Target, an archaeal PIN domain-containing protein: MGMVMSSQAYIIDPTVLLLYFIGNEDAKTVVENIIEEHAYGYILEPMLVELFQKMVEYFGYTVASSRLEAIKNSNIRLINVDFELIRDAGRIKASNPSMPMVYAYMIALAKKFNATIVTADTRFRVSNINIKIEYINIE

Starting binder, a 64-residue miniprotein: MAKLQPDEVRALARSAIRRFEERHGDRAAPTVRELRRILSDAESPEEVERALAQIVRIIEEFDN

Co-folded model of the target and the binder:
């Protein structure tokens, strides 16, 4: 099989953006591909709340605000929660009751956009769902 | 956002210190020692979180 030049699509766990801002090379590769329009990137918008909280803790309010604005002005697509997404994530969580709510949302988005979830959380595993997960090496 | 566990936060901090050392070489040696001490002194999950925050701020001040 030759190289496929079609764009990769990611559902981005916002922890990956935190790692990018800290200088992690694997996160940098993913984020730069999205910024340079070689890949699509999607984030569930409410998840930015915890990202902002962590950025304030690590970088201070002024830098955190600037970085949040940069995310808003980037080509990363911010996805609102609508009833279709609630229904889809709810079905996933009903079948996996211990799954954190945000994981169910990300899986629903990954199916909707035929995208790979990119995360640093190795506990984010689903054995009974056909979805692609790419793990960022924190080290 | 998925919560990083304390050992993952430690790994992130170690990686940040290693990259910092690589960027600056001998100029940064005293700072690298202090950063590693900050991390080694952190025991509780809350202390590990604060250690990473402190490490990142020191690195950013040095780099700027």
């Amino acid at each position: 099989m030759g190289m496929v030049m079609s764009s990769q699509a990611y559902i981005i766990d916002p922890t990956v953006l935190l790692l990018y801002f800290i200088g992690n090379e694997d996160a940098k590769t993913v984020v730069e591909n999205i910024i340079e329009e070689h890949a699509y990137g999607y984030i569930l918008e409410p998840m930015l709340v915890e990202l902002f909280q962590k950025m304030v803790e690590y970088f201070g309010y002024t830098v955190a605000s600037s970085r949040l604005e940069a995310i808003k002005n980037s080509n990363i697509r911010l996805i609102n929660v609508d009833f279709e997404l609630i229904r889809d994530a709810g079905r996933i969580k009903a079948s996996n009751p211990s799954m954190p709510m945000v994981y169910a949302y990300m899986i629903a988005l990954a199916k909707k956009f035929n995208a790979t979830i990119v995360t640093a959380d190795t506990r984010f595993r689903v054995s009974n769902i056909n979805i692609k997960i790419e793990y960022i090496n924190i080290e | 956002m998925a919560k990083l566990q304390p050992d993952e936060v430690r790994a992130l901090a170690r990686s940040a210190i290693r990259r910092f050392e690589e960027r600056h070489g001998d100029r940064a040696a005293p700072t690298v020692r202090e950063l590693r001490r900050i991390l080694s002194d952190a025991e509780s999950p809350e202390e590990v979180e604060r250690a990473l925050a402190q490490i990142v701020r020191i690195i950013e001040e040095f780099d700027n």

The site combines a largely nonpolar helical surface, including target Thr15, Leu19, Ile22, Tyr58 and Phe59, with charged residues such as Lys54, Glu57 and the loop residue Arg123. The binder meets it with its N-terminal loop and its first and third helices. All complexes described here are computer models, and the outcomes drawn from them are predictions, not measurements.

Round 1 puts methionine in place of Ala2, a binder loop residue that touches target Asp121 and makes a backbone hydrogen bond to Thr15. The variant scores level with the parent, the best design so far, and is not kept. Met2 rests against target Asp13 and Asp121 without the hydrogen bond, apparently an even trade.

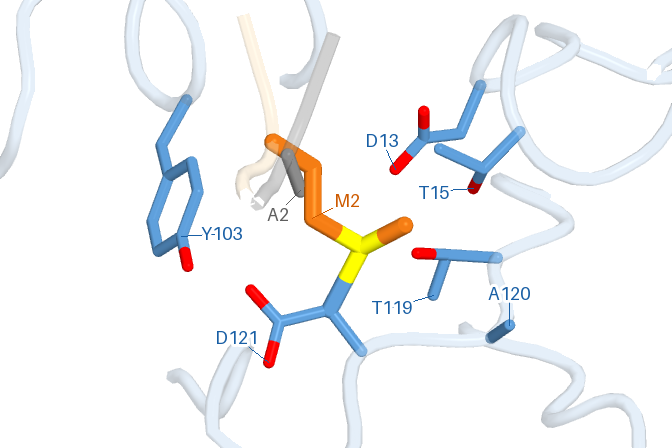
Methionine (orange) in place of Ala2 (gray), with target residues including Asp13, Thr15 and Asp121 in blue. In every panel, a dashed line is a polar contact in that particular model; some don't hold up in repeat predictions, and the text doesn't count them.

Round 2 tries lysine in place of Ala53, which lies in helix 3 against target Tyr58. The swap is expected to reduce affinity and is dropped. The model gives no reliable placement for the variant; a long, charged side chain may fit poorly where this parent meets the ring.

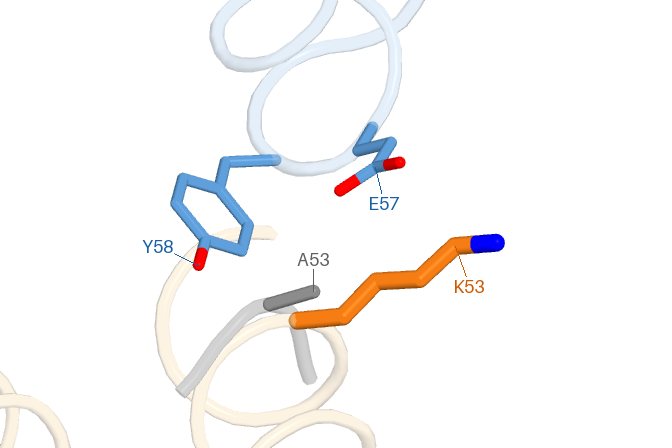
Lysine in place of Ala53, with target Glu57 and Tyr58.

Round 3 places tryptophan at Glu49 of helix 3. The glutamate forms a salt bridge with target Lys54 and a hydrogen bond with Tyr58, while sitting near the like charge of Glu57. The variant scores below the parent. Its binding mode is uncertain, but a bulky ring is plausibly a poor substitute among these polar partners.

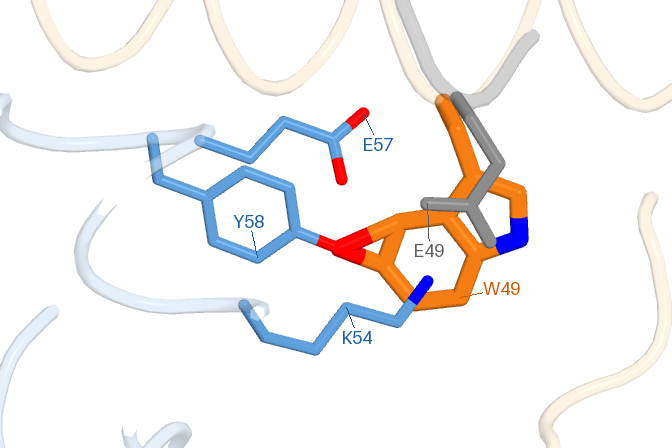
Tryptophan in place of Glu49, with target Lys54, Glu57 and Tyr58.

Round 4 puts methionine in place of Arg19, which touches target Gly23 from helix 1. Predicted affinity is essentially unchanged, and the parent stays. Met19 reaches target Gly23 and Asn24, while binder Met1 loses target Leu51. The positive charge seems to matter little here.

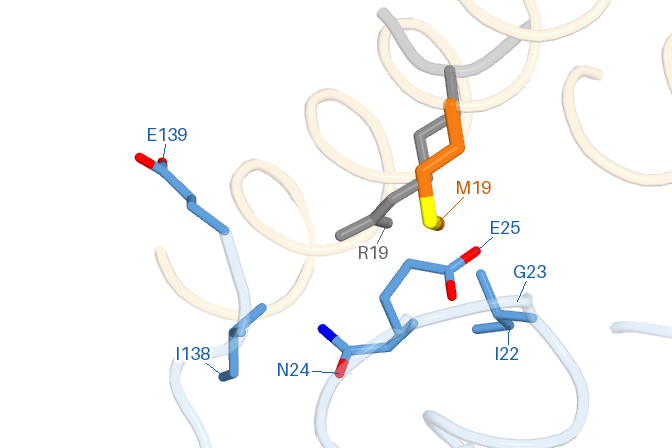
Methionine in place of Arg19, with target Gly23, Asn24 and Glu25.

Round 5 tests isoleucine in place of Glu60, the helix 3 salt-bridge partner of target Arg67. This design scores below the parent. Its contacts cannot be assigned with confidence, though the loss of the charge pair is a likely cost.

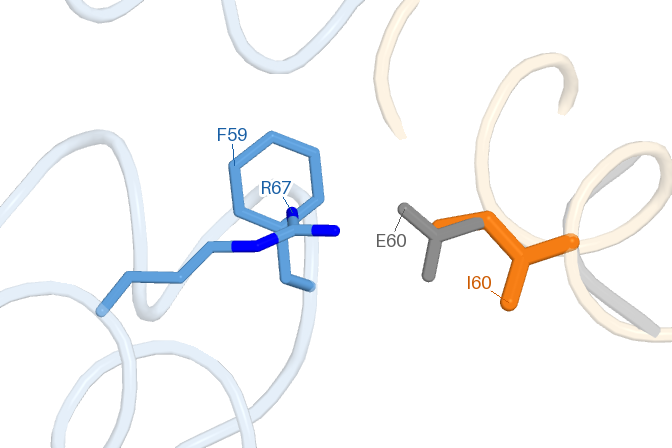
Isoleucine in place of Glu60, overlaid on the parent's pose, with target Phe59 and Arg67.

Round 6 tries tyrosine in place of Glu49, the partner of target Lys54 and Tyr58. The swap is expected to reduce affinity sharply, and no dependable complex emerges. Both aromatic swaps at this position lose, suggesting that it suits a smaller, acidic side chain.

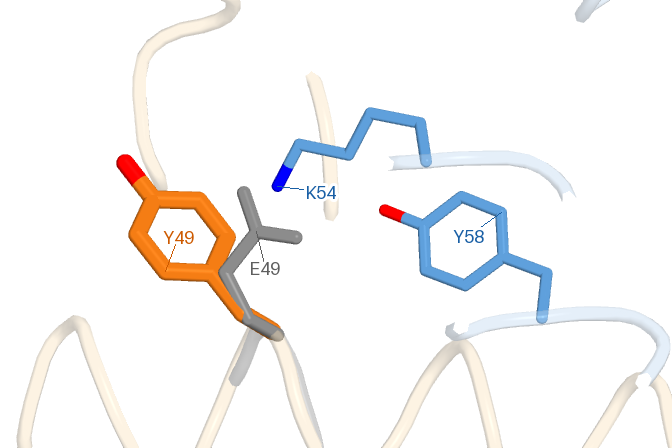
Tyrosine in place of Glu49, overlaid on the parent's pose, with target Lys54 and Tyr58.

Round 7 puts arginine in place of Ala53, beside target Tyr58. The result scores below the parent, with its geometry unresolved. As with lysine, this parent's arrangement may leave little room for a long basic residue.

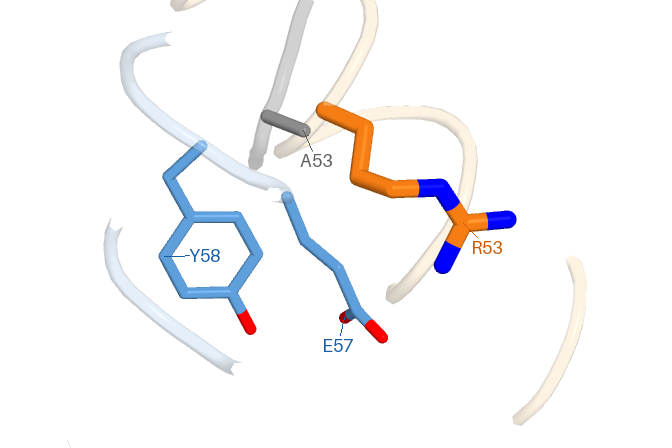
Arginine in place of Ala53, with target Glu57 and Tyr58.

Round 8 introduces histidine in place of Leu4, a loop residue resting on target Thr15. It scores far below the parent. The model cannot settle the binder's position, but a more polar, rigid ring may be unable to reproduce leucine's nonpolar packing.

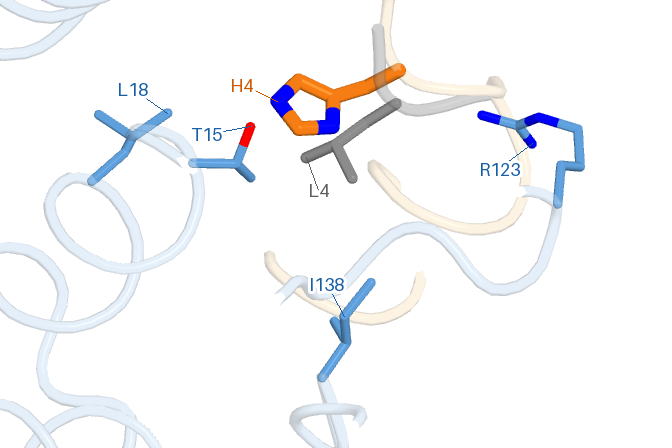
Histidine in place of Leu4, overlaid on the parent's pose, with target Thr15, Leu18 and Arg123.

Round 9 tests isoleucine in place of Val56, which meets target Phe59 from helix 3. The two designs score about the same, so valine stays. Ile56 keeps that contact and extends to target Ile22 and Tyr58, so wider contact need not bring a predicted gain.

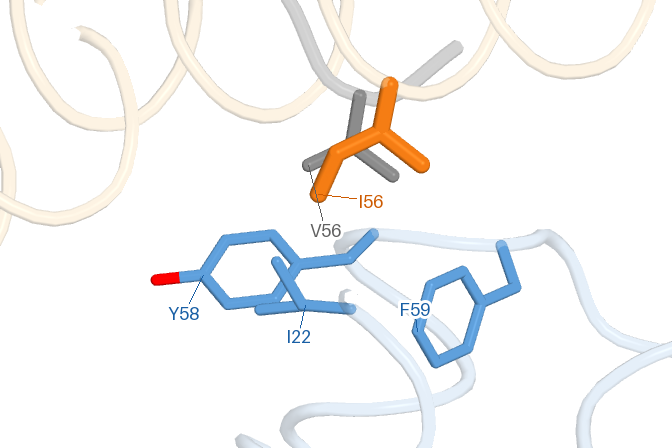
Isoleucine in place of Val56, with target Ile22, Tyr58 and Phe59.

Round 10 puts tyrosine in place of the same Val56, next to target Phe59. This swap is expected to reduce affinity. No trustworthy pose is available; a space that accepts valine or isoleucine may be too tight for a phenol ring.

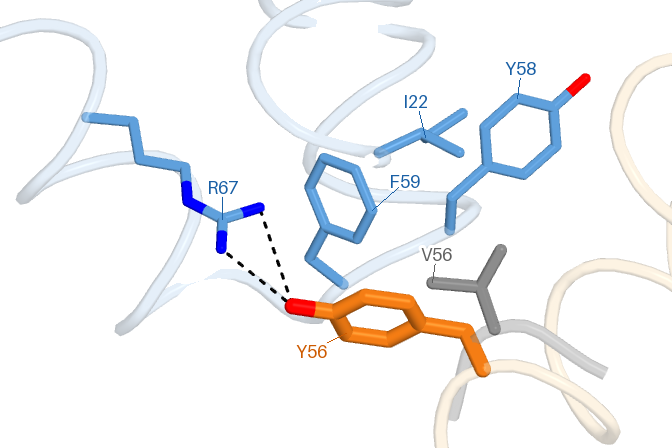
Tyrosine in place of Val56, with target Ile22, Tyr58, Phe59 and Arg67.

Round 11 tries threonine in place of Gln5, a loop residue lying against target Arg123. The variant scores on a par with the parent and is set aside. The shorter Thr5 only grazes Arg123, which suggests that the glutamine's contact contributes little.

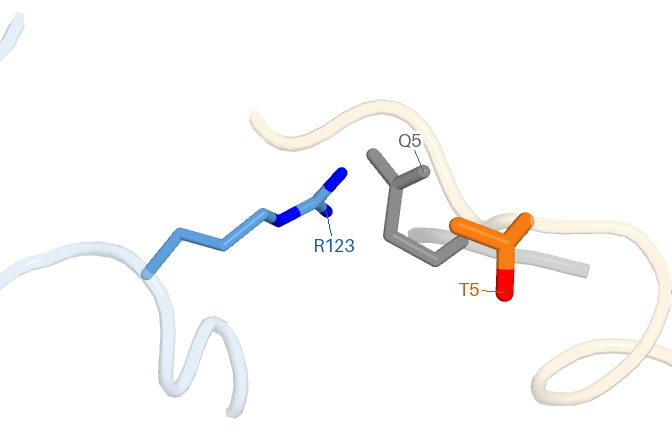
Threonine in place of Gln5, with target Arg123.

Round 12 sets tryptophan in place of Gln5, again at target Arg123. It scores far below the parent and has no well-defined docking. The position seems to tolerate a smaller side chain much more readily than a very large one.

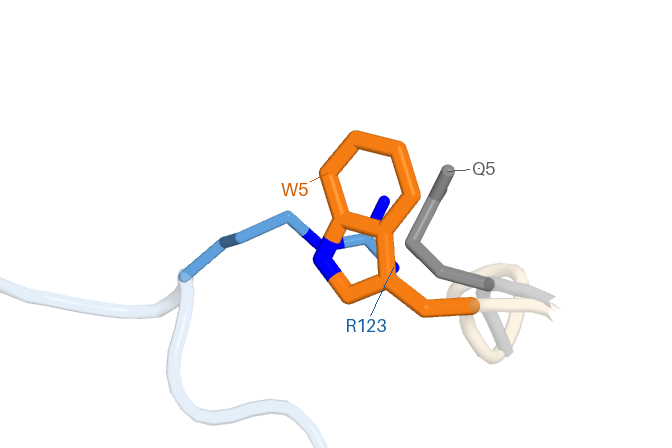
Tryptophan in place of Gln5, with target Arg123.

Round 13 puts arginine in place of Glu8, a helix 1 residue that forms a salt bridge with target Arg123 and touches Ile138. The swap is expected to reduce affinity. The new contacts are uncertain, but a positive charge beside Arg123 would probably be repelled.

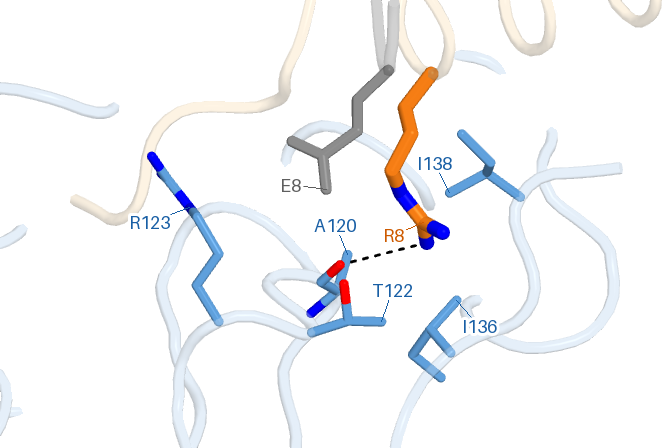
Arginine in place of Glu8, with target Ala120, Arg123 and Ile138.

Round 14 tests tyrosine in place of Leu52, which leans on target Tyr58 from helix 3. The variant scores far below the parent, still the starting design. Crowding against Tyr58 is a possible cause, although the modeled complex is too uncertain to show it.

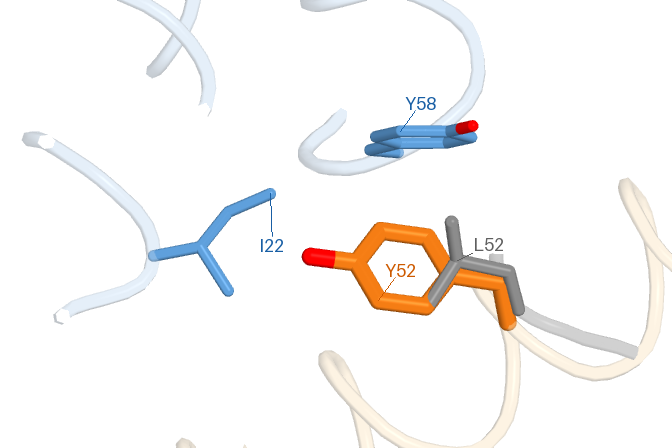
Tyrosine in place of Leu52, with target Ile22 and Tyr58.

Round 15 tries tyrosine in place of Glu8, the neighbor of target Arg123 and Ile138. This design scores far above the parent and replaces it. Tyr8 hydrogen-bonds to the backbone of target Thr15 and nestles against Thr15, Leu18, Leu19 and Ala120. Covering nonpolar surface while satisfying the hydroxyl probably outweighs the lost salt bridge.

Contacts shift elsewhere too. Binder Leu4 gains target Lys54 and Tyr58, and binder Ala11 gains Ile138. Binder Ala2, Leu12 and Ala53 lose their packing against target Asp121, Ile138 and Tyr58, respectively.

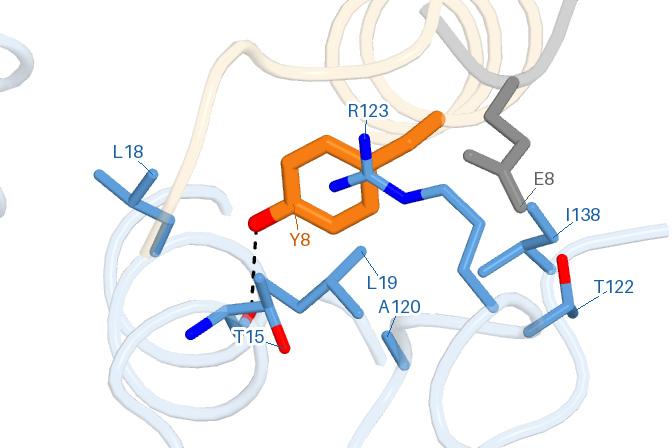
Tyrosine in place of Glu8, with target Thr15, Leu18, Leu19, Ala120 and Arg123.

Round 16 puts lysine in place of Ala53, which in the Tyr8 parent only brushes target Glu57. The swap is expected to enhance affinity greatly and is kept. Lys53 forms a salt bridge with Glu57 and lies along both Glu57 and Tyr58. Meanwhile binder Glu49 loses its salt bridge to target Lys54, and binder Leu12 loses a contact with Tyr58. The same swap lost in round 2, and the two backgrounds differ only at position 8. Tyr8 likely reseats the binder so that lysine has room to reach the acid.

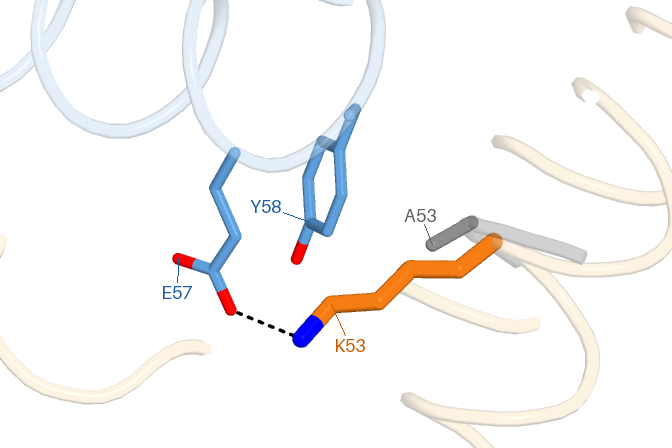
Lysine in place of Ala53, with target Glu57 and Tyr58.

The best design overall carries Tyr8 and Lys53, has a confidently modeled interface and scores far above the start: MAKLQPDYVRALARSAIRRFEERHGDRAAPTVRELRRILSDAESPEEVERALKQIVRIIEEFDN

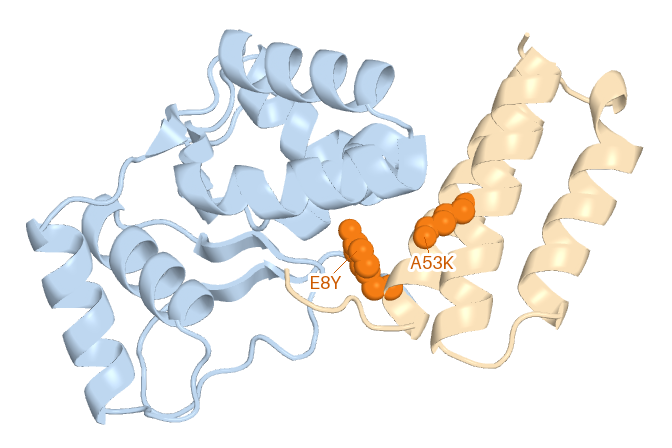
The final complex, with the target in pale blue, the binder in pale orange and the changed side chains, Tyr8 and Lys53, as orange spheres.

For this target, the predictions favor a tyrosine at binder position 8, with its ring against target Leu18, Leu19 and Ala120 and a hydrogen bond to the Thr15 backbone. With that tyrosine present, they favor lysine at position 53 to pair with target Glu57; without it, alanine fares better than lysine or arginine. Around target Tyr58 and Phe59 they favor aliphatic binder residues: leucine at 4 and 52, and valine or isoleucine at 56. Glutamate is preferred at 49 and 60 over the alternatives tried, while positions 2, 5 and 19 each accept a swap without benefit.

The changes to avoid, as judged in the starting background, are aromatic rings at binder positions 4, 5, 49, 52 and 56, a positive charge at 8 near target Arg123, and a nonpolar replacement for the acid facing target Arg67.